User: What surface of the target, a bacterial DUF4253 domain-containing protein, does this nanobody cover?

Target: MINLEVIKHYQTNGINCDVTTKDVINKLQDWDRRFGVTISDVEHDQVTVYFQTLPDNLQELAIEIYDFCPDVIDQGYGCMDDMLSMMSESSQEINEEIRALLEGVDMDNPDFGLQILANVLKIEQKVSLWWD

Starting nanobody: QVQLVESGGGSAQPGGSLRLSCAVSGSFFIILRMGWFRQAPGKQRELVARIKKRRGTINYADSVKGRFTISRDNGWNTVYLQSNSLKPEDSAVYYCNVRIFSLLENIPVHYWGQGTQVTVSS

Predicted structure:
């Protein structure tokens, strides 16, 4: 049974995206029932979730995460194209960790951010949620 | 690795101006927001000004509204605080604060500068 007292203490929420603390608690309880989860890095607008198991269809989970926490894509993995362009213009090279996140990702596909998130789930079995 | 370098602090007379700068360097992150906090002796650290990247939302502490202006360069490599009409109450150590999304750790992370002293004579 997941312990959510830290979420209650911080009143973790994404109210600017209409996600209440109760919505966060309910989602984490649902994911715990389905996948088994632990949490870390809790702040008033942030929580990291580790999954003990993953579903077969990681794209569906990535979409569910995006629907719940848009910033994971809109301020995170969906901005990777701009970040890669800036690195190329500065002659900076990506490292092995970034290459792994991009494995099999079509950067010209408008859904590339969800593809990257699916890779993060596969590789790290975690997602950091934030509502900024 | 992310590094913050602050500059522009120092001494001013009441009514004077100072411009603080904070340069952000490193790789493998996405800027989420930048801002300035300050801490006077015996007081808690407080927000002065913050700018969010996605929507450009700017927040100021009530005590500095109309006197301080936060800004940044187009590339989000440097955040500035233009501090006008300075008062003795503005004397504090000013800290640059940046929130990034780390692509190496796949988490949001806060970074703090070491602080720069602003002293306004009474």
């Amino acid at each position: 049974m997941i312990n959510l007292e830290v979420i209650k203490h911080y009143q973790t929420n994404g109210i600017n995206c209409d996600v209440t603390t109760k919505d966060v608690i309910n989602k984490l309880q649902d994911w715990d029932r389905r996948f088994g989860v632990t949490i870390s890095d809790v702040e008033h607008d942030q929580v990291t979730v580790y999954f003990q198991t993953l579903p077969d269809n990681l794209q569906e989970l990535a979409i569910e995460i995006y629907d719940f926490c848009p910033d994971v894509i809109d301020q995170g993995y969906g901005c990777m194209d701009d970040m890669l362009s800036m690195m190329s213009e500065s002659s900076q090279e990506i490292n092995e960790e970034i290459r792994a996140l991009l494995e099999g990702v079509d950067m010209d596909n408008p859904d590339f951010g969800l593809q990257i998130l699916a890779n993060v789930l596969k590789i790290e079995q975690k997602v950091s949620l934030w509502w900024d | 690795q992310v590094q913050l370098v602050e500059s522009g602090g120092g001494s001013a007379q009441p009514g004077g101006s100072l411009r603080l700068s904070c340069a952000v360097s490193g790789s493998f992150f996405i800027i989420l927001r930048m801002g300035w906090f300050r801490q006077a002796p015996g007081k808690q650290r407080e927000l002065v000004a913050r700018i969010k990247k996605r929507r450009g939302t700017i927040n100021y502490a009530d005590s500095v509204k109309g006197r301080f202006t936060i800004s940044r360069d187009n590339g989000w490599n440097t955040v500035y605080l233009q501090s006008n009409s300075l008062k003795p109450e503005d004397s504090a150590v000013y800290y640059c604060n940046v929130r990034i999304f780390s692509l190496l750790e796949n988490i949001p992370v806060h970074y703090w500068g070491q602080g720069t002293q602003v002293t306004v004579s009474s």

Model: It covers a helical patch rich in methionine and neighbouring strands edged with acidic residues. Every structure and outcome here is computed, not measured. Numbering is sequential along each chain, not by an antibody scheme.

User: In the binder, F28 touches target M87, N95 and I98; I30 touches G76 and C79; F101 touches G76, Y77 and W130; and L103 touches Y77, M80 and M83. Do F28->L, I30->K, F101->M and L103->I together enhance binding?

Model: No, predicted binding falls. The new residues gather around target M83 and M87, leaving G76 and Y77. That shift may hurt, but no single swap can be blamed.

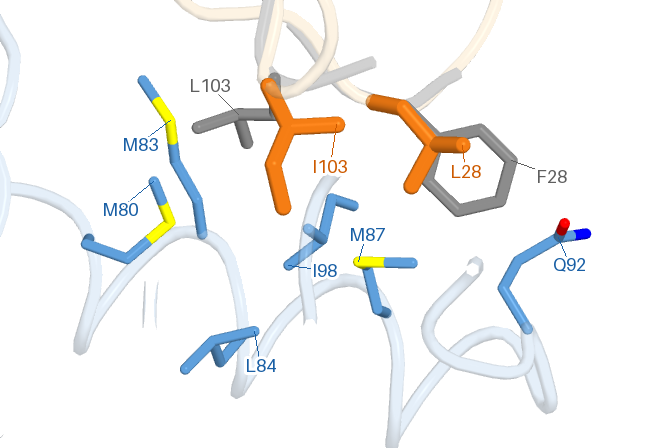
L103->I and F28->L near target M80, M83 and M87, with the old binder laid onto the new pose, old side chains gray, new orange and target residues blue. Throughout, dashed lines are the polar contacts of just the one model drawn; the text counts only contacts that most of the models share.

User: Binder E105 makes a backbone hydrogen bond to target K126. Is combining E105->D, F28->L, I30->T and F101->Q a downgrade?

Model: Yes, a large predicted downgrade, with no reliable pose. Trimming so much hydrophobic surface may be responsible.

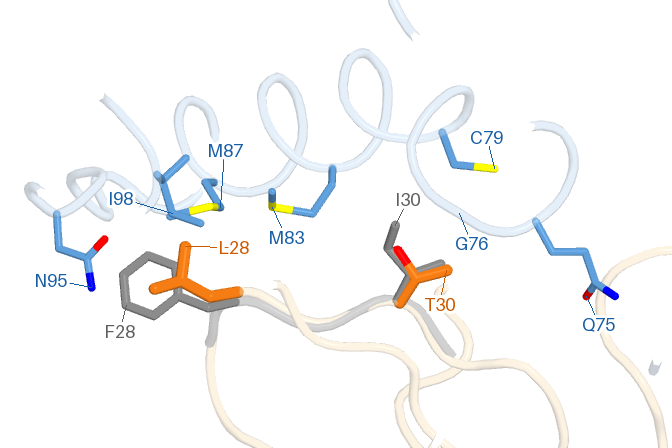
F28->L and I30->T, laid onto the earlier pose, near target G76, C79 and M87.

User: Classify I30->D alone, at the position against target G76 and C79.

Model: Predicted binding decreases. The aspartate touches target M83 instead, and binder R99 loses its salt bridge to target D132. Negative charge probably suits this acid-edged patch poorly.

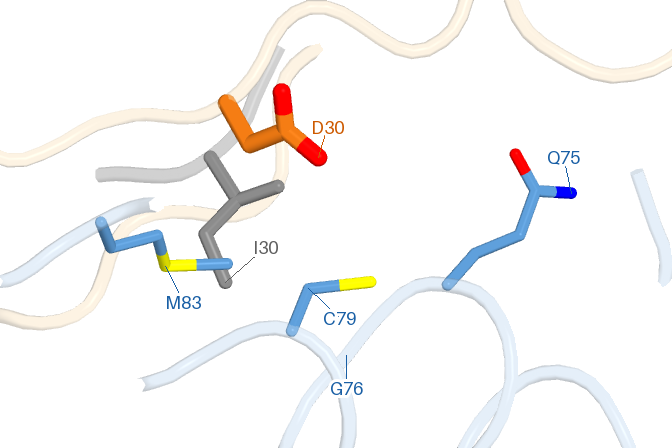
I30->D near target G76, C79 and M83.

User: Binder R54 lies against target D74 and Q75, hydrogen bonding to D74's backbone. Would R54->Y tighten or loosen the grip?

Model: Neither, in the prediction. Tyrosine keeps the packing without the hydrogen bond, suggesting that bond adds little.

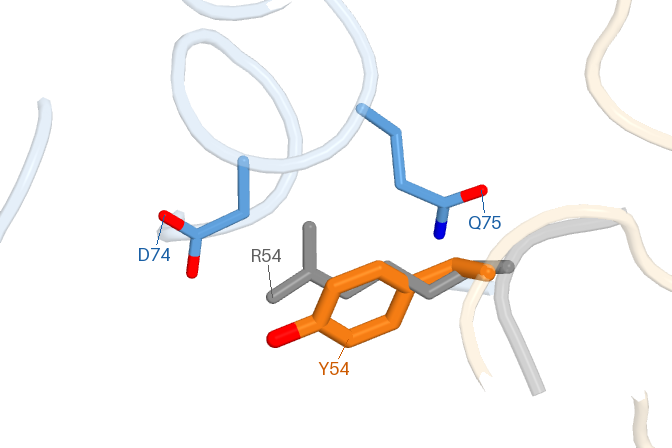
R54->Y beside target D74 and Q75.

User: Claim: F28->S, replacing the ring against target M87, N95 and I98, binds about as well as the running best. True or false?

Model: False; it is predicted to bind worse. Serine only grazes N95 and I98, and is probably too small and polar to cover this patch.

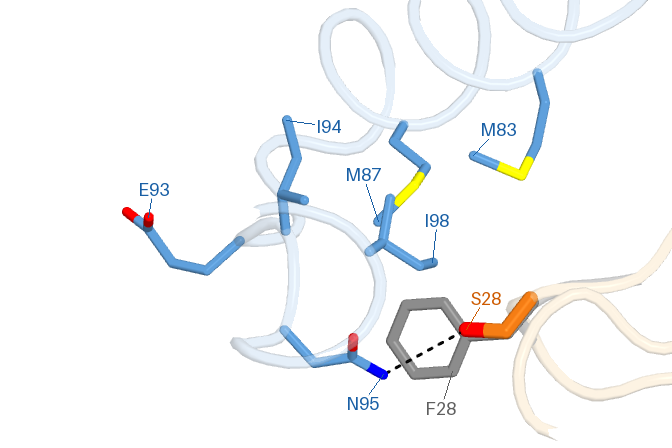
F28->S near target M87, N95 and I98.

User: Binder L104 just brushes target N95 and E97. Does L104->F enhance binding?

Model: No, modelled binding drops. The ring merely skims N95, and the contacts don't explain the loss.

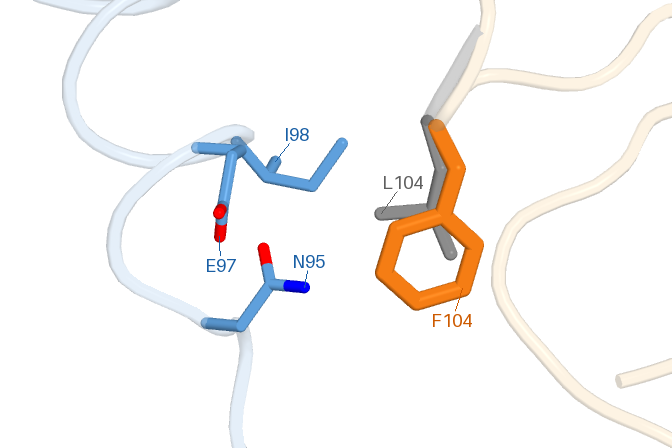
L104->F near target N95, E97 and I98.

User: Binder R99 forms salt bridges with target D45 and D132 and hydrogen bonds to Q46. Is R99->H with I30->H, R54->H and L104->N a downgrade?

Model: Yes, a steep predicted one, and the mutant has no dependable pose. Shorter, mostly neutral histidine would struggle to replace R99's salt bridges, though the other swaps could also matter.

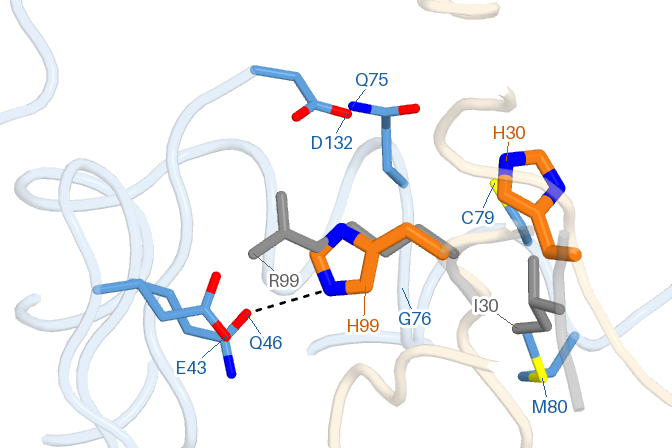
I30->H and R99->H near target Q46, C79 and D132.

User: Classify R54->K, again at the position against target D74 and Q75.

Model: Predicted binding increases, making this the running best. Lysine keeps Q75 and forms a salt bridge with target D71. Neither arginine nor tyrosine makes that pairing, so it likely explains the gain. Binder I107 also picks up target D41.

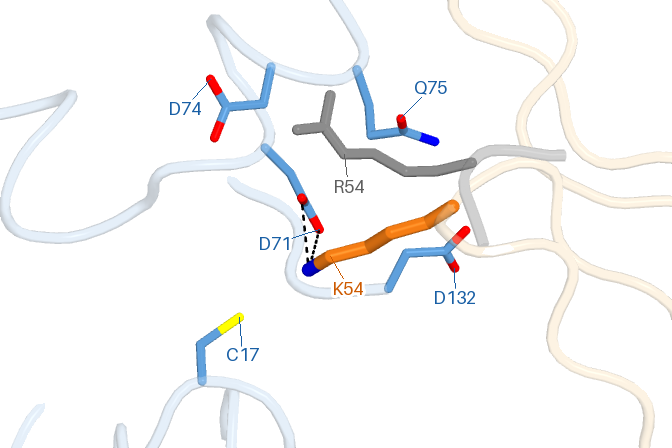
R54->K near target D71, D74 and Q75.

User: Binder P108 rests on target Q46 and W130. Would P108->Y tighten or loosen the grip?

Model: Loosen it, by the prediction. Tyrosine spreads across target S128, L129 and W130, while binder R99 trades target D132 for E43. The ring may unsettle its neighbours in this design.

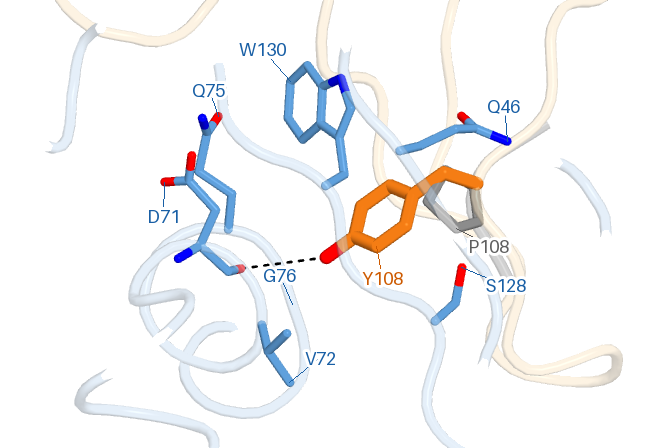
P108->Y near target Q46, S128 and W130.

User: Binder L32 sits against target Q75 and W130. Claim: the L32->Y mutant and the running best bind about equally.

Model: False; predicted binding is weaker. Tyrosine keeps both contacts and reaches target D132, but binder R99 loses Q46 and D132, perhaps crowded out by the ring.

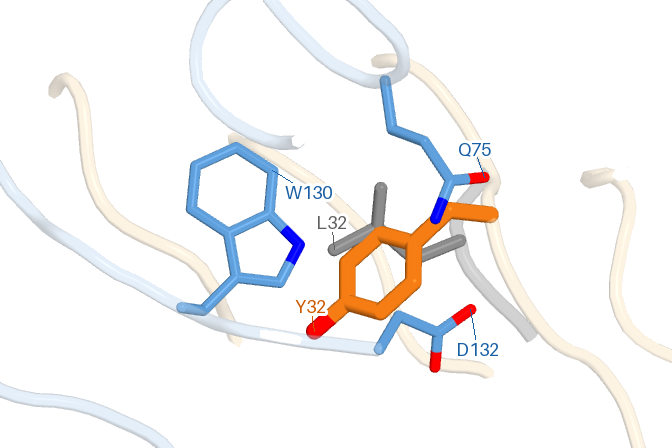
L32->Y near target Q75, W130 and D132.

User: Binder I107 contacts target D41 and S128. Does I107->Q enhance binding?

Model: No, computed binding is about the same. Glutamine only brushes target D41, T48, K126 and S128, suggesting isoleucine's packing is dispensable.

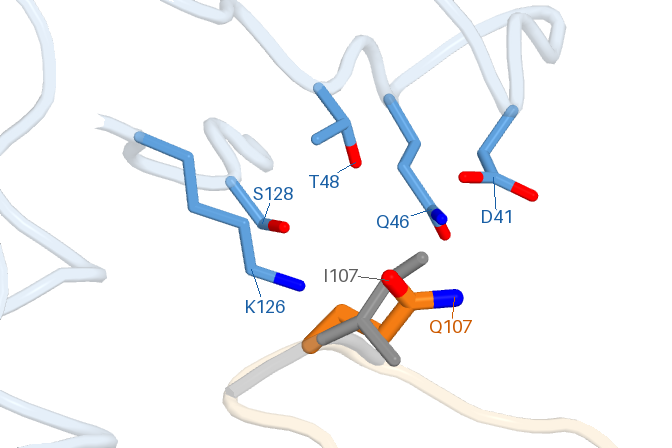
I107->Q near target D41, T48 and S128.

User: Binder N106 hydrogen bonds to target Y77 and, through its backbone, S128, and touches V120. Is N106->Y with I30->L, F101->Y and I107->V a downgrade?

Model: Yes, a large predicted one. Binder Y106 adds packing around target L101 but drops the Y77 bond, which binder Y101 now makes. Binder L103 also leaves Y77. The new rings may compete for room, though no swap is isolated.

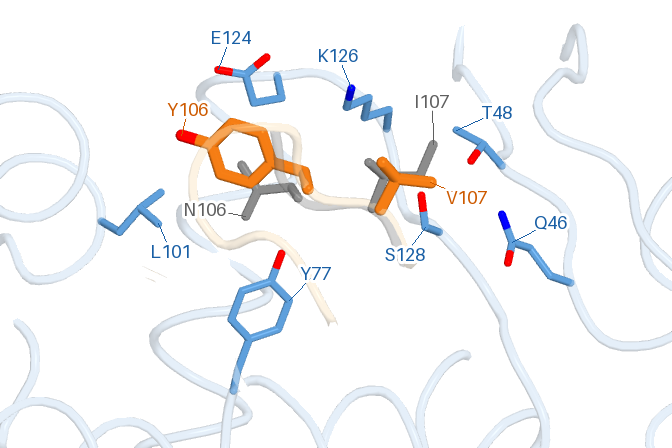
N106->Y and I107->V near target Y77, L101 and S128.

User: Classify I107->Y, at the position against target D41 and S128.

Model: Predicted binding decreases sharply. The ring makes only glancing contacts, while binder R99 loses target D132 and binder F28 loses N95. Since glutamine is tolerated, bulk is a likelier problem than polarity.

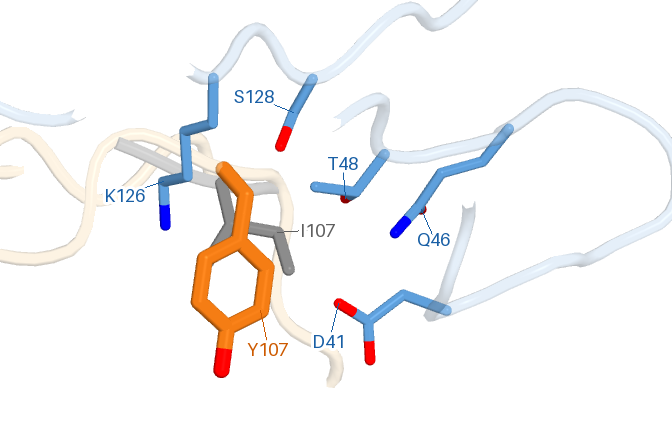
I107->Y near target D41, Q46 and S128.

User: Binder L103 nestles among target Y77, M80 and M83. Would L103->Y tighten or loosen the grip?

Model: It is predicted to tighten it, and joins K54 in the running best. Tyrosine keeps those contacts, packs against target G76 and hydrogen bonds to its backbone. Glycine has no side chain, which probably leaves room for the ring and lets its hydroxyl reach the main chain.

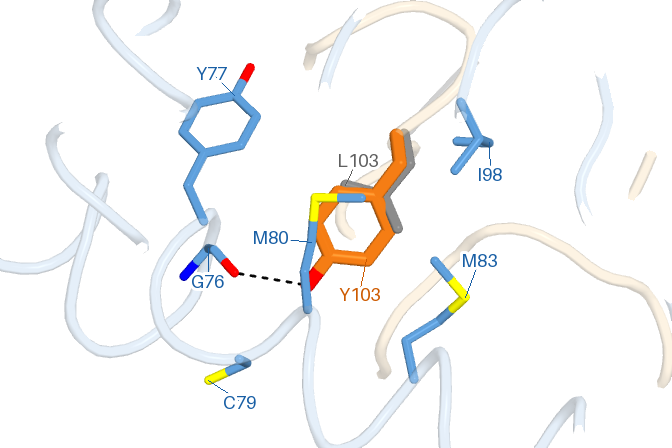
L103->Y near target G76, Y77, M80 and M83.

User: Binder I30 now touches target C79, R33 pairs with D45 and D132, N106 holds Y77, V120 and S128, and P108 rests on Q46 and W130. Claim: combining I30->R, R33->Y, N106->H and P108->Y leaves binding about equal.

Model: False; this mutant is predicted to bind better and becomes the running best. R30 forms a salt bridge with target D82, and Y33 meets W130. H106 keeps asparagine's contacts and adds L101 and E124, while Y108 covers S128, L129 and W130. Binder K52 and R99 gain salt bridges to target D132 and E43. No swap earns individual credit, and P108->Y hurts on its own earlier, so its effect may depend on its neighbours.

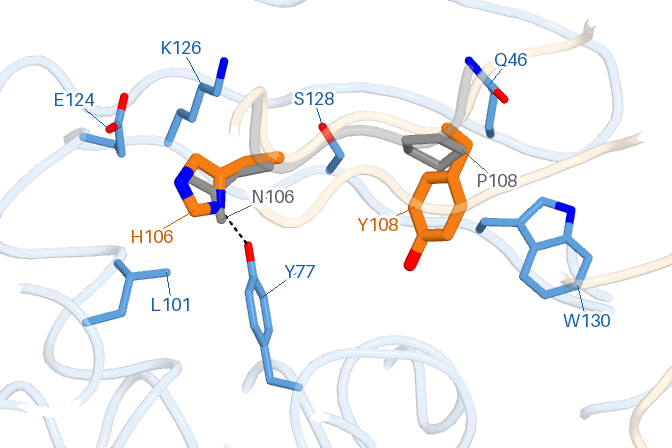
N106->H and P108->Y near target Y77, L101, S128 and W130.

User: Which design is best overall?

Model: That last mutant, carrying I30->R, R33->Y, R54->K, L103->Y, N106->H and P108->Y. Its modelled interface is confident, and its predicted binding is far better than the starting nanobody's.

Final nanobody: QVQLVESGGGSAQPGGSLRLSCAVSGSFFRILYMGWFRQAPGKQRELVARIKKKRGTINYADSVKGRFTISRDNGWNTVYLQSNSLKPEDSAVYYCNVRIFSYLEHIYVHYWGQGTQVTVSS

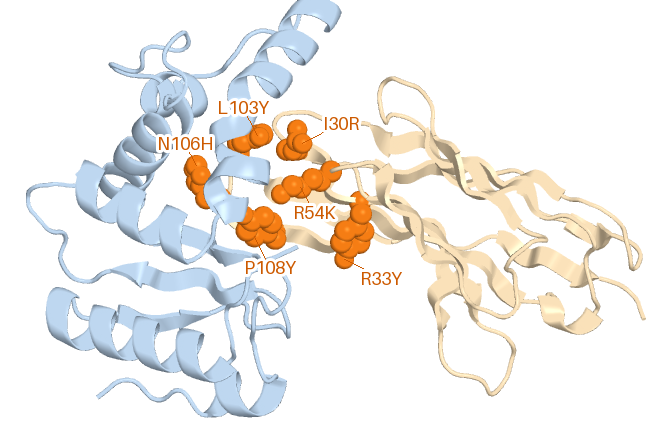
The final complex, with the target pale blue, the binder pale orange and changed side chains as orange spheres.

User: What does this target want from a binder?

Model: The predictions favor hydrophobic cover on the helices and positive charges reaching the surrounding acids. The clearest evidence supports a large hydrophobic residue at binder 28 over target M87 and I98, tyrosine at 103 beside G76, and lysine at 54 facing D71.

With less isolated evidence, they favor arginines at binder 30 and 99 toward target D82 and E43/D45, phenylalanine at 101 against G76 and Y77, and histidine at 106 bonding to Y77. Tyrosines at 33 and 108 on target W130 are supported only as part of their combination.

They disfavor aspartate at binder 30, serine at 28, tyrosine at 32 or 107, and phenylalanine at 104.